Interviewer: The target is the N6 adenine-specific DNA methyltransferase N-terminal domain-containing protein from Pseudomonadota.

Target sequence: MNQQSLSAFIWSVADLLRGDYKQSDYGKVILPFTVLRRLDCVLEPTKAAVLSELAEKETQGLNPEPFLLRKSKQSFYNQSPLDLPKLLGDPDNISHNLFTYVQGFSPAVRDVFERFEFQAQVERLAKAVLISTQK

Starting minibinder: MSKLAKILKNATEKLSPDALSGKNYYDEAMKEWRKGFKKQLEEAIELVDEKLGSKEIVDFLKDMKKHLGL

The two are predicted to dock like this:
Amino acid sequence: MNQQSLSAFIWSVADLLRGDYKQSDYGKVILPFTVLRRLDCVLEPTKAAVLSELAEKETQGLNPEPFLLRKSKQSFYNQSPLDLPKLLGDPDNISHNLFTYVQGFSPAVRDVFERFEFQAQVERLAKAVLISTQK
Amino acid sequence: MSKLAKILKNATEKLSPDALSGKNYYDEAMKEWRKGFKKQLEEAIELVDEKLGSKEIVDFLKDMKKHLGL
Repeated sequence: MNQQSLSAFIWSVADLLRGDYKQSDYGKVILPFTVLRRLDCVLEPTKAAVLSELAEKETQGLNPEPFLLRKSKQSFYNQSPLDLPKLLGDPDNISHNLFTYVQGFSPAVRDVFERFEFQAQVERLAKAVLISTQK
Repeated sequence: MSKLAKILKNATEKLSPDALSGKNYYDEAMKEWRKGFKKQLEEAIELVDEKLGSKEIVDFLKDMKKHLGL
């Protein structure tokens, strides 16, 4: 039977947070990571063009932001060379690299993650080790 | 492995463009935290719409709300 992958994500987070977060606070984790993943997906098709444009405009001494917005084809962009797959490829540095990745977003997106209090959740989750995991 | 790494891995793998296809299993177990989650999801939709105006992300979150019965 084919389970919806959204449901699988939500249950995996609920399982990990049980006993650590109150159930009323699960959305403080689920929702920012959902938004983060969707941002990564939406930006992926144009990311290489955005990074090339950044390098070019910095060489020219121009403010790159209006050019990056045009290249991203969105009202936002990310100028970090990281993406979610690359973060997973360096698990020992994932907390630091995730912070760097979020700082690469344009200002309005950074505001969204500040309103989510995302950095506080990231730090809490980075310190939480899977105790008594699958034996 | 930290909970951070596991959550990021699951988000990357499970929240693909086809995340809402297939059979939904959000039954009785979600019932107890549903009300708080609904409020948080509604707030996230408003925030993303206000700050980003991204139809694609807002629509995903609205579809998420609909598929979860919220």

Designer: All structures and outcomes here are computed, and none has been tested experimentally.

Interviewer: In the first trial, does G36A+F60W bind more tightly than the starting design?

Designer: Yes, it is predicted to bind more tightly, and it becomes the reference. In the binder's second helix, Ala36 reaches target Ser24, where glycine made no lasting contact. In the third, Trp60 lies against target Thr34 and Arg38, as phenylalanine did. Alanine's preference for helices and tryptophan's broader ring could each help.

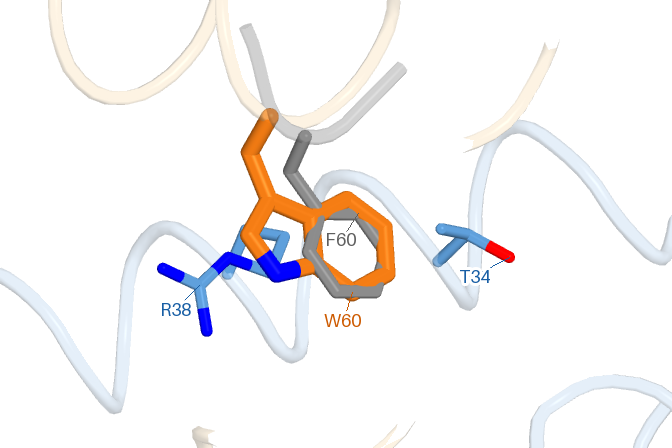
F60W beside target Thr34 and Arg38, with the old side chain gray, the new one orange and target residues blue. These views use one predicted model apiece and draw its polar contacts as dashes; a bond that most other predictions lack is treated as absent in the text.

Interviewer: Does L4I+I57Y improve, impair or maintain binding?

Designer: It likely impairs binding severely, so the reference stays. Binder Leu4, in the first helix, sits among target Phe33, Ile94, Val122 and Leu125, while binder Ile57, in the third, meets target Leu39 and Val42. The variant has no reliable predicted placement, so its contacts cannot show which change is responsible.

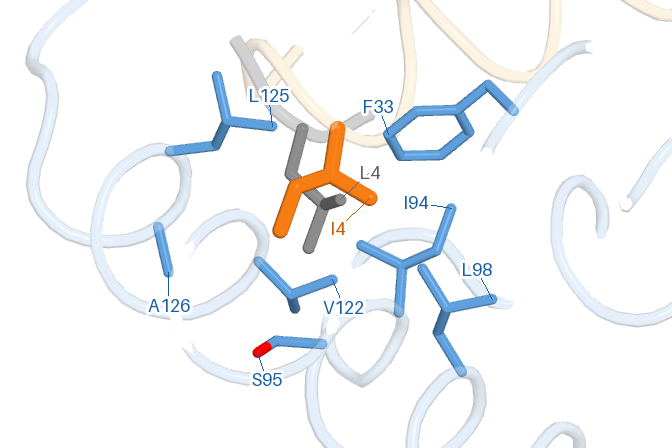
L4I with target Phe33, Ile94, Val122 and Leu125.

Interviewer: Does T12V+M30P+W33F make the binder stickier?

Designer: Yes, stickier in the prediction, and all three changes carry forward. Binder Val12 keeps threonine's backbone hydrogen bond to target Arg37 and offers a wholly nonpolar side chain to target Leu84 and Leu88. Binder Pro30, in a loop, meets target Gln23, whereas methionine only grazed target Ile10. Binder Phe33 retains tryptophan's partners, including target Ile10, Tyr26 and Ile30. The credit cannot be divided.

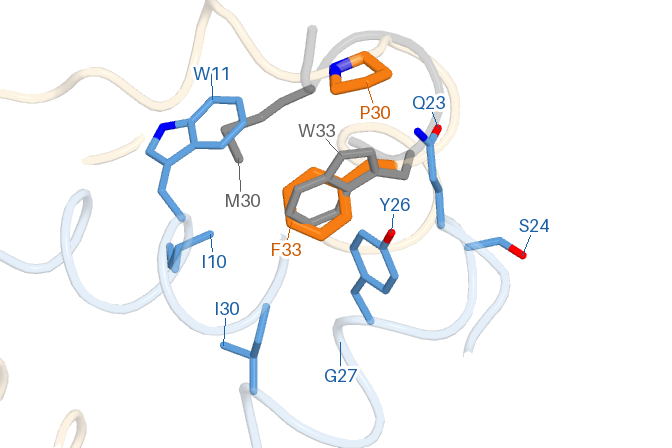
W33F and M30P with target Ile10, Gln23, Tyr26 and Ile30.

Interviewer: Is binding lower or higher after I7L+L47I?

Designer: Neither; predicted binding is essentially the same, and the reference stands. Binder Leu7 keeps isoleucine's contacts with target Val13, Phe33 and Leu125, adding Phe9 and Leu16. Binder Ile47 meets target Val112, Arg115 and Phe116, as leucine did, though binder Lys51 loses its salt bridge to target Asp111. Both sites seem to accept either isomer.

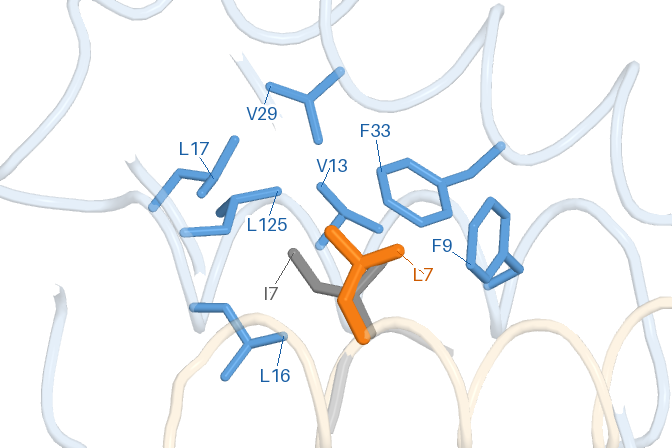
I7L with target Phe9, Val13, Leu16, Phe33 and Leu125.

Interviewer: Does K3I+E56F+W60D leave binding intact?

Designer: No, predicted binding suffers badly, and the changes are dropped. Binder Ile3 cannot make lysine's hydrogen bond to the backbone of target Leu16. Binder Phe56 touches target Val42, as glutamate did. Binder Asp60 forms a salt bridge with target Arg38 but gives up tryptophan's packing there and at target Thr34. Pairing charges may be a poor substitute for that broad ring.

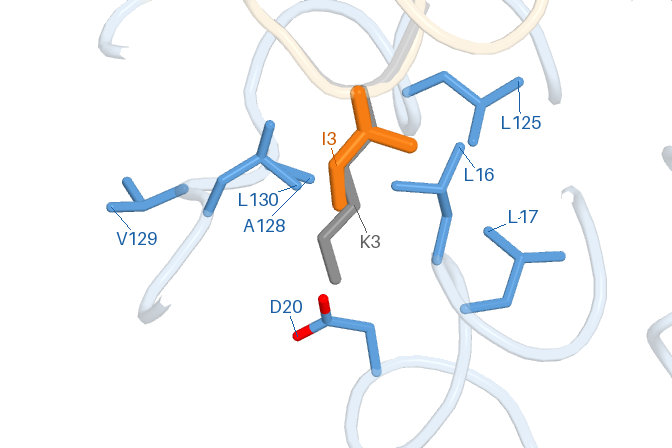
K3I with target Leu16, Asp20, Ala128 and Leu130.

Interviewer: Does V12W+L15E improve affinity?

Designer: No, computed affinity drops sharply, and we keep the reference. Binder Trp12 still reaches target Leu84 and Leu88 and now leans on Arg37. In the following loop, binder Leu15 lay against target Leu6, Phe9, Thr34 and Arg37, while glutamate holds no stable contact. Putting a charge on that largely greasy patch is the likelier problem.

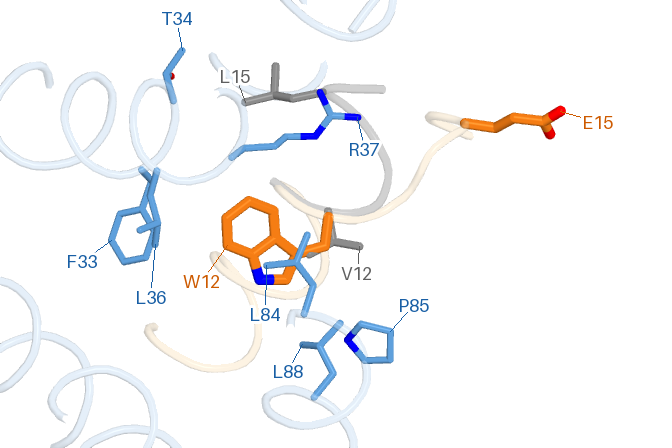
V12W and L15E with target Thr34, Arg37, Leu84 and Leu88.

Interviewer: Does N10D+Y26F bind more tightly than the reference?

Designer: Yes, it is expected to, and it becomes the new reference. Binder Asp10 preserves asparagine's contact with target Phe9 and hydrogen bond to target Ser12, which a charged acceptor might strengthen. In the loop, binder Tyr26 only brushed target Ser7 and Trp11, whereas phenylalanine settles against target Ile10, a suitable partner for a nonpolar ring. Either change could account for the gain.

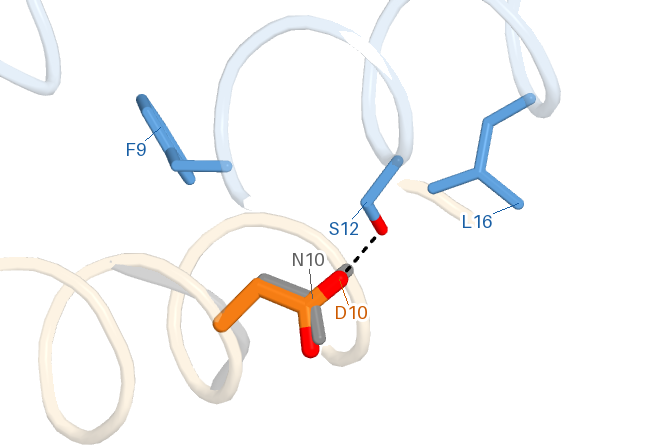
N10D with target Phe9, Ser12 and Leu16.

Interviewer: What is your estimate for K6V+A11W?

Designer: It likely impairs binding greatly and is set aside. Binder Val6 keeps lysine's contact with target Leu16 and adds Leu130. Binder Trp11 extends beyond alanine's partners, target Phe9 and Arg37, to Val13, Ile30, Phe33 and Thr34. Meanwhile binder Leu4 loses target Phe33, and binder Ile7 loses target Phe9 and Val13. I infer that the bulky ring crowds its neighbors out.

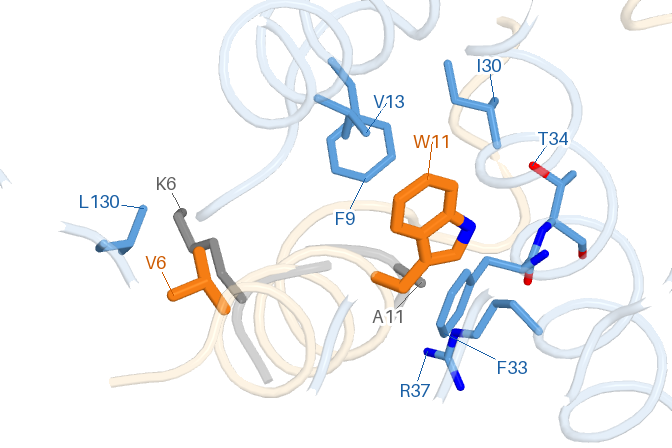
A11W and K6V with target Phe9, Val13, Phe33, Arg37 and Leu130.

Interviewer: Is the binder stickier with A5P+K14R?

Designer: No, about equally sticky as modelled, so the reference holds. Binder Pro5 rests on target Ile94, which alanine scarcely reached. Binder Arg14 keeps lysine's contacts with target Ala8 and Phe9 and hydrogen bonds to the backbone of target Gln3. Binder Leu4 loses its backbone bond to target Leu125, so gains and losses may cancel.

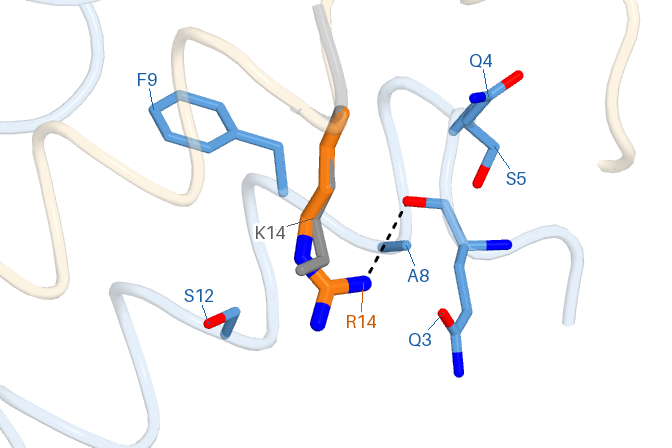
K14R with target Gln3, Ala8 and Phe9.

Interviewer: Is binding lower or higher after L4M+K9L?

Designer: Lower, by prediction, and neither change is kept. The binder shifts position. Its Met4 leaves leucine's pocket around target Phe33, Ile94 and Val122 and turns toward target Leu16 and Asp20. Binder Leu9 adds target Leu87 and Ile94 to lysine's contact with Leu88. Flexible methionine may anchor the helix less well, or the new leucine may draw it out of place.

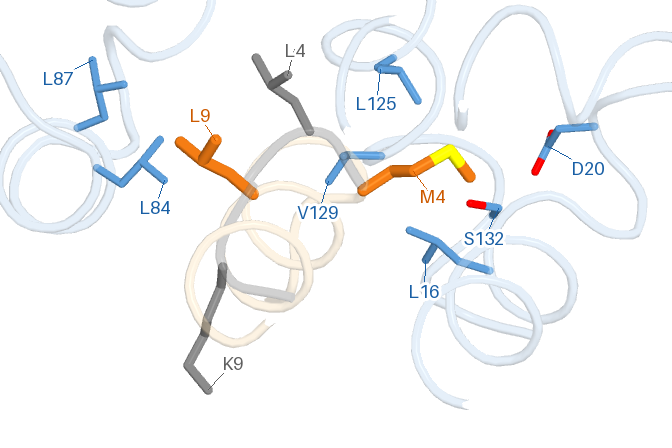
L4M and K9L with target Leu16, Asp20, Leu87 and Leu125, the old binder overlaid on the new pose.

Interviewer: Does K14S+K23R leave binding intact?

Designer: Yes, essentially untouched in the prediction, and the reference remains. Binder Ser14 keeps target Phe9 but gives up Gln4 and Ala8. Binder Arg23 makes a backbone hydrogen bond to target Ser7, which lysine hardly met. With arginine and serine both tolerated, binder position 14 appears to need neither length nor charge.

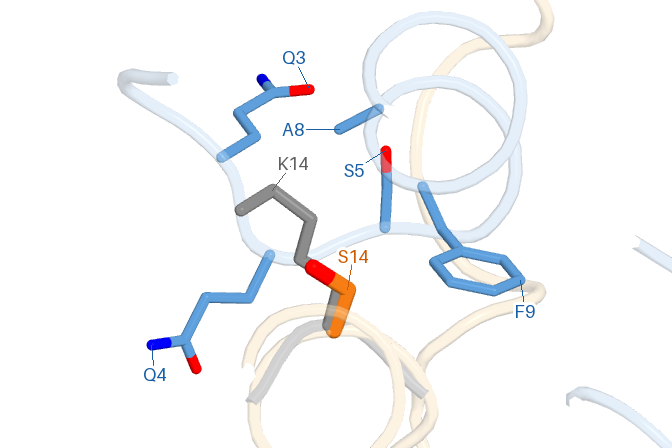
K14S with target Gln4, Ala8 and Phe9.

Interviewer: Does L15I+F33M improve affinity?

Designer: No, predicted affinity is steady, and we stay with the reference. Binder Ile15 holds target Phe9 and Arg37, exchanging Leu6 and Thr34 for Arg38. Binder Met33 keeps target Tyr26, exchanging Ile10, Ala14 and Ile30 for Trp11 and Gln23. Both replacements are hydrophobic, which may be why the rearrangement is tolerated.

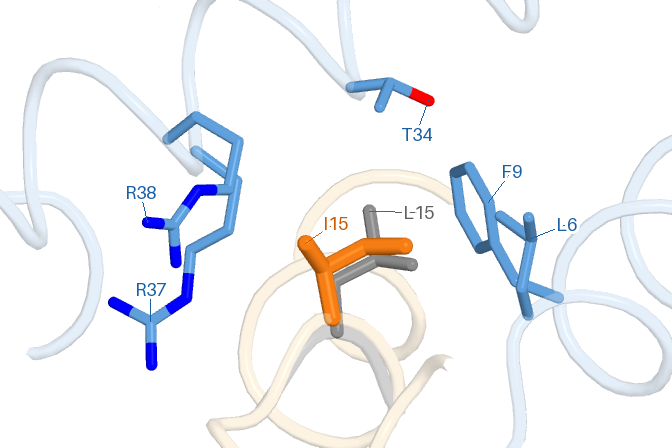
L15I with target Leu6, Phe9, Thr34, Arg37 and Arg38.

Interviewer: Does L52Y+W60Q bind more tightly?

Designer: No, far less tightly according to the prediction, so it is discarded. Binder Leu52, late in the second helix, nestled against target Phe76, Ala108 and Val109. Tyrosine leaves Phe76 and Val109 and hydrogen bonds to target Asp111. Binder Gln60 hydrogen bonds to target Arg38 but loses the ring's packing. Both exchange nonpolar contact for polar bonds, apparently a poor trade.

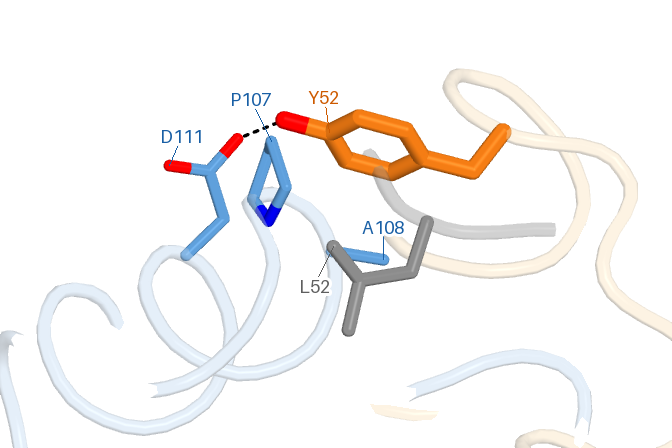
L52Y with target Pro107, Ala108 and Asp111, the old binder overlaid on the new pose.

Interviewer: Does K6R+E56R improve, impair or maintain binding?

Designer: It likely maintains binding, and the reference is unchanged. Binder Arg6 keeps target Leu16 and adds Leu130. Binder Arg56 touches target Val42 just as glutamate did, despite the reversed charge. That contact probably relies on the side chain's carbon atoms, with the charge mattering little.

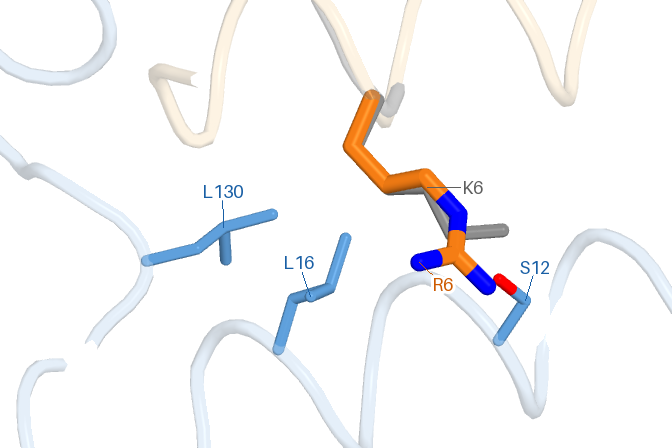
K6R with target Ser12, Leu16 and Leu130.

Interviewer: Does L15I+E32P+F37R make the binder stickier?

Designer: No, it is predicted to be much less sticky and is not kept. Binder Ile15 retains leucine's partners and was tolerated earlier, so suspicion falls on the second helix. There, binder Pro32 loses glutamate's contact with target Ser24 and may disturb the helix. Binder Arg37 only skims target Ile30, where phenylalanine covered the nonpolar surface of target Ile10, Gly27, Ile30 and Leu31.

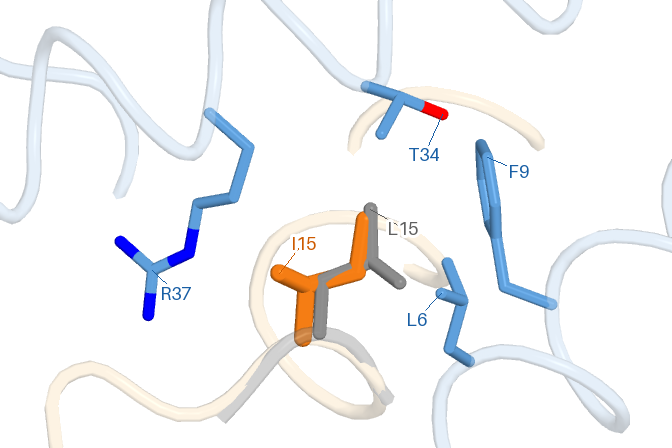
L15I with target Leu6, Phe9, Thr34 and Arg37.

Interviewer: Is binding lower or higher after L8F+S16D?

Designer: Neither; computed binding is about the same, so the reference stays. Binder Phe8 keeps leucine's partners, target Phe33, Leu84, Leu87, Leu88 and Ile94, and also reaches Leu36 and Leu98. Binder Asp16 meets target Gln4, which serine only grazed. The pocket seems to have room for a ring, though the added contacts bring no clear benefit.

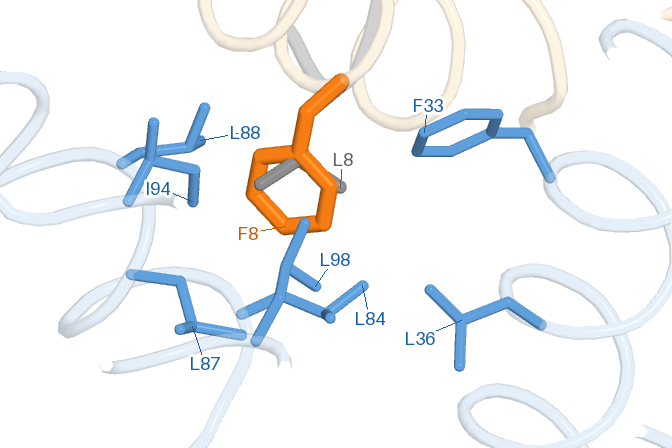
L8F with target Phe33, Leu36, Leu84, Leu87, Leu88, Ile94 and Leu98.

Interviewer: Does A19N+E56A+L68R leave binding intact?

Designer: No, predicted binding falls steeply, and the changes are dropped. Binder Asn19 loses alanine's backbone hydrogen bond to target Leu6. Binder Ala56 still touches target Val42. Near the binder's end, Arg68 abandons leucine's contacts with target Leu6 and Ile10 and merely brushes Ser7. Uncovering that hydrophobic patch plausibly contributes.

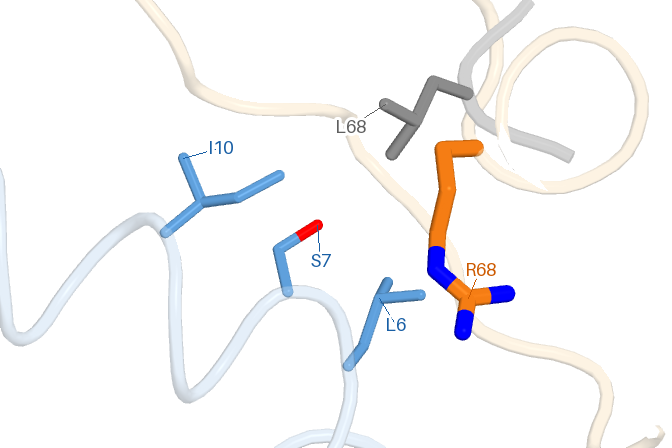
L68R with target Leu6, Ser7 and Ile10.

Interviewer: Does L4Y+L8I+I57R improve affinity?

Designer: No, expected affinity drops a long way, and the reference holds. Binder Tyr4 hydrogen bonds to the backbone of target Val122 and Ala126 but loses leucine's contact with target Phe33 and backbone bond to target Leu125. Binder Ile8 loses target Leu87. Binder Arg57 keeps target Leu39 and Val42 but leaves Arg38, perhaps repelled by its charge. No single change can be blamed.

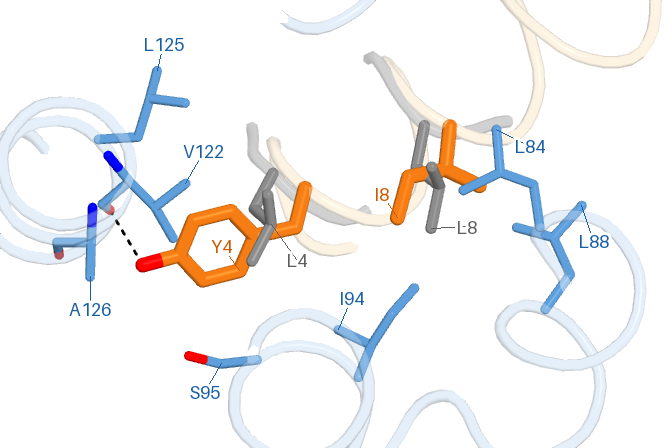
L4Y and L8I with target Leu84, Leu88, Ile94, Val122, Leu125 and Ala126.

Interviewer: Which design is best overall?

Designer: The reference from the seventh trial, carrying N10D+T12V+Y26F+M30P+W33F+G36A+F60W. It is predicted to bind far better than the start, with a confidently modelled interface.

Final sequence: MSKLAKILKDAVEKLSPDALSGKNYFDEAPKEFRKAFKKQLEEAIELVDEKLGSKEIVDWLKDMKKHLGL

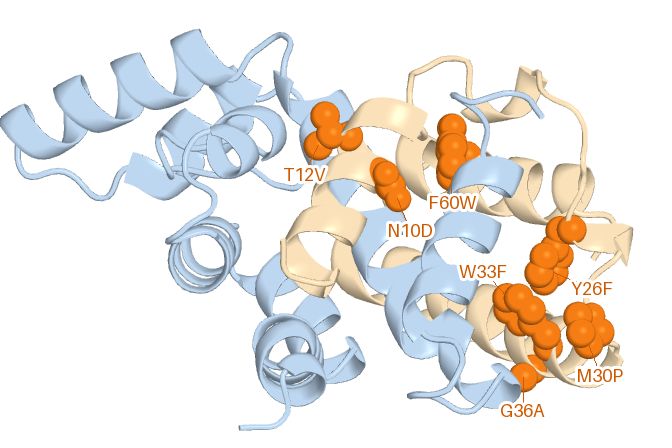
The final complex, with the target pale blue, the binder pale orange and side chains that differ from the start as orange spheres.

Interviewer: What does this target want from a binder?

Designer: The predictions favor broad hydrophobic coverage. On the binder's first helix, that means leucine at 4, leucine or isoleucine at 7 and leucine or phenylalanine at 8, all around target Phe33. They favor a small Ala11 and a nonpolar Val12, whose backbones bond to target Arg37, then leucine or isoleucine at 15 against target Phe9. Binder Lys3 and Asp10 supply polar links to target Asp20 and Ser12.

Further along, they favor binder Phe26, Phe37, Leu68 and a large hydrophobic residue at 33 around target Ile10, with binder Ala19 bonding to the backbone of target Leu6. Binder Leu52 fits by target Phe76, binder Ile57 by target Leu39, and binder Trp60 over target Thr34 and Arg38. Binder positions 14 and 56 look permissive.

The predictions disfavor designs that replace binder Leu4, add bulk at 11, or put charged or polar groups at 15, 37, 52, 57, 60 or 68, even when new hydrogen bonds form. Each warning comes from changes made in combination, so it remains an inference.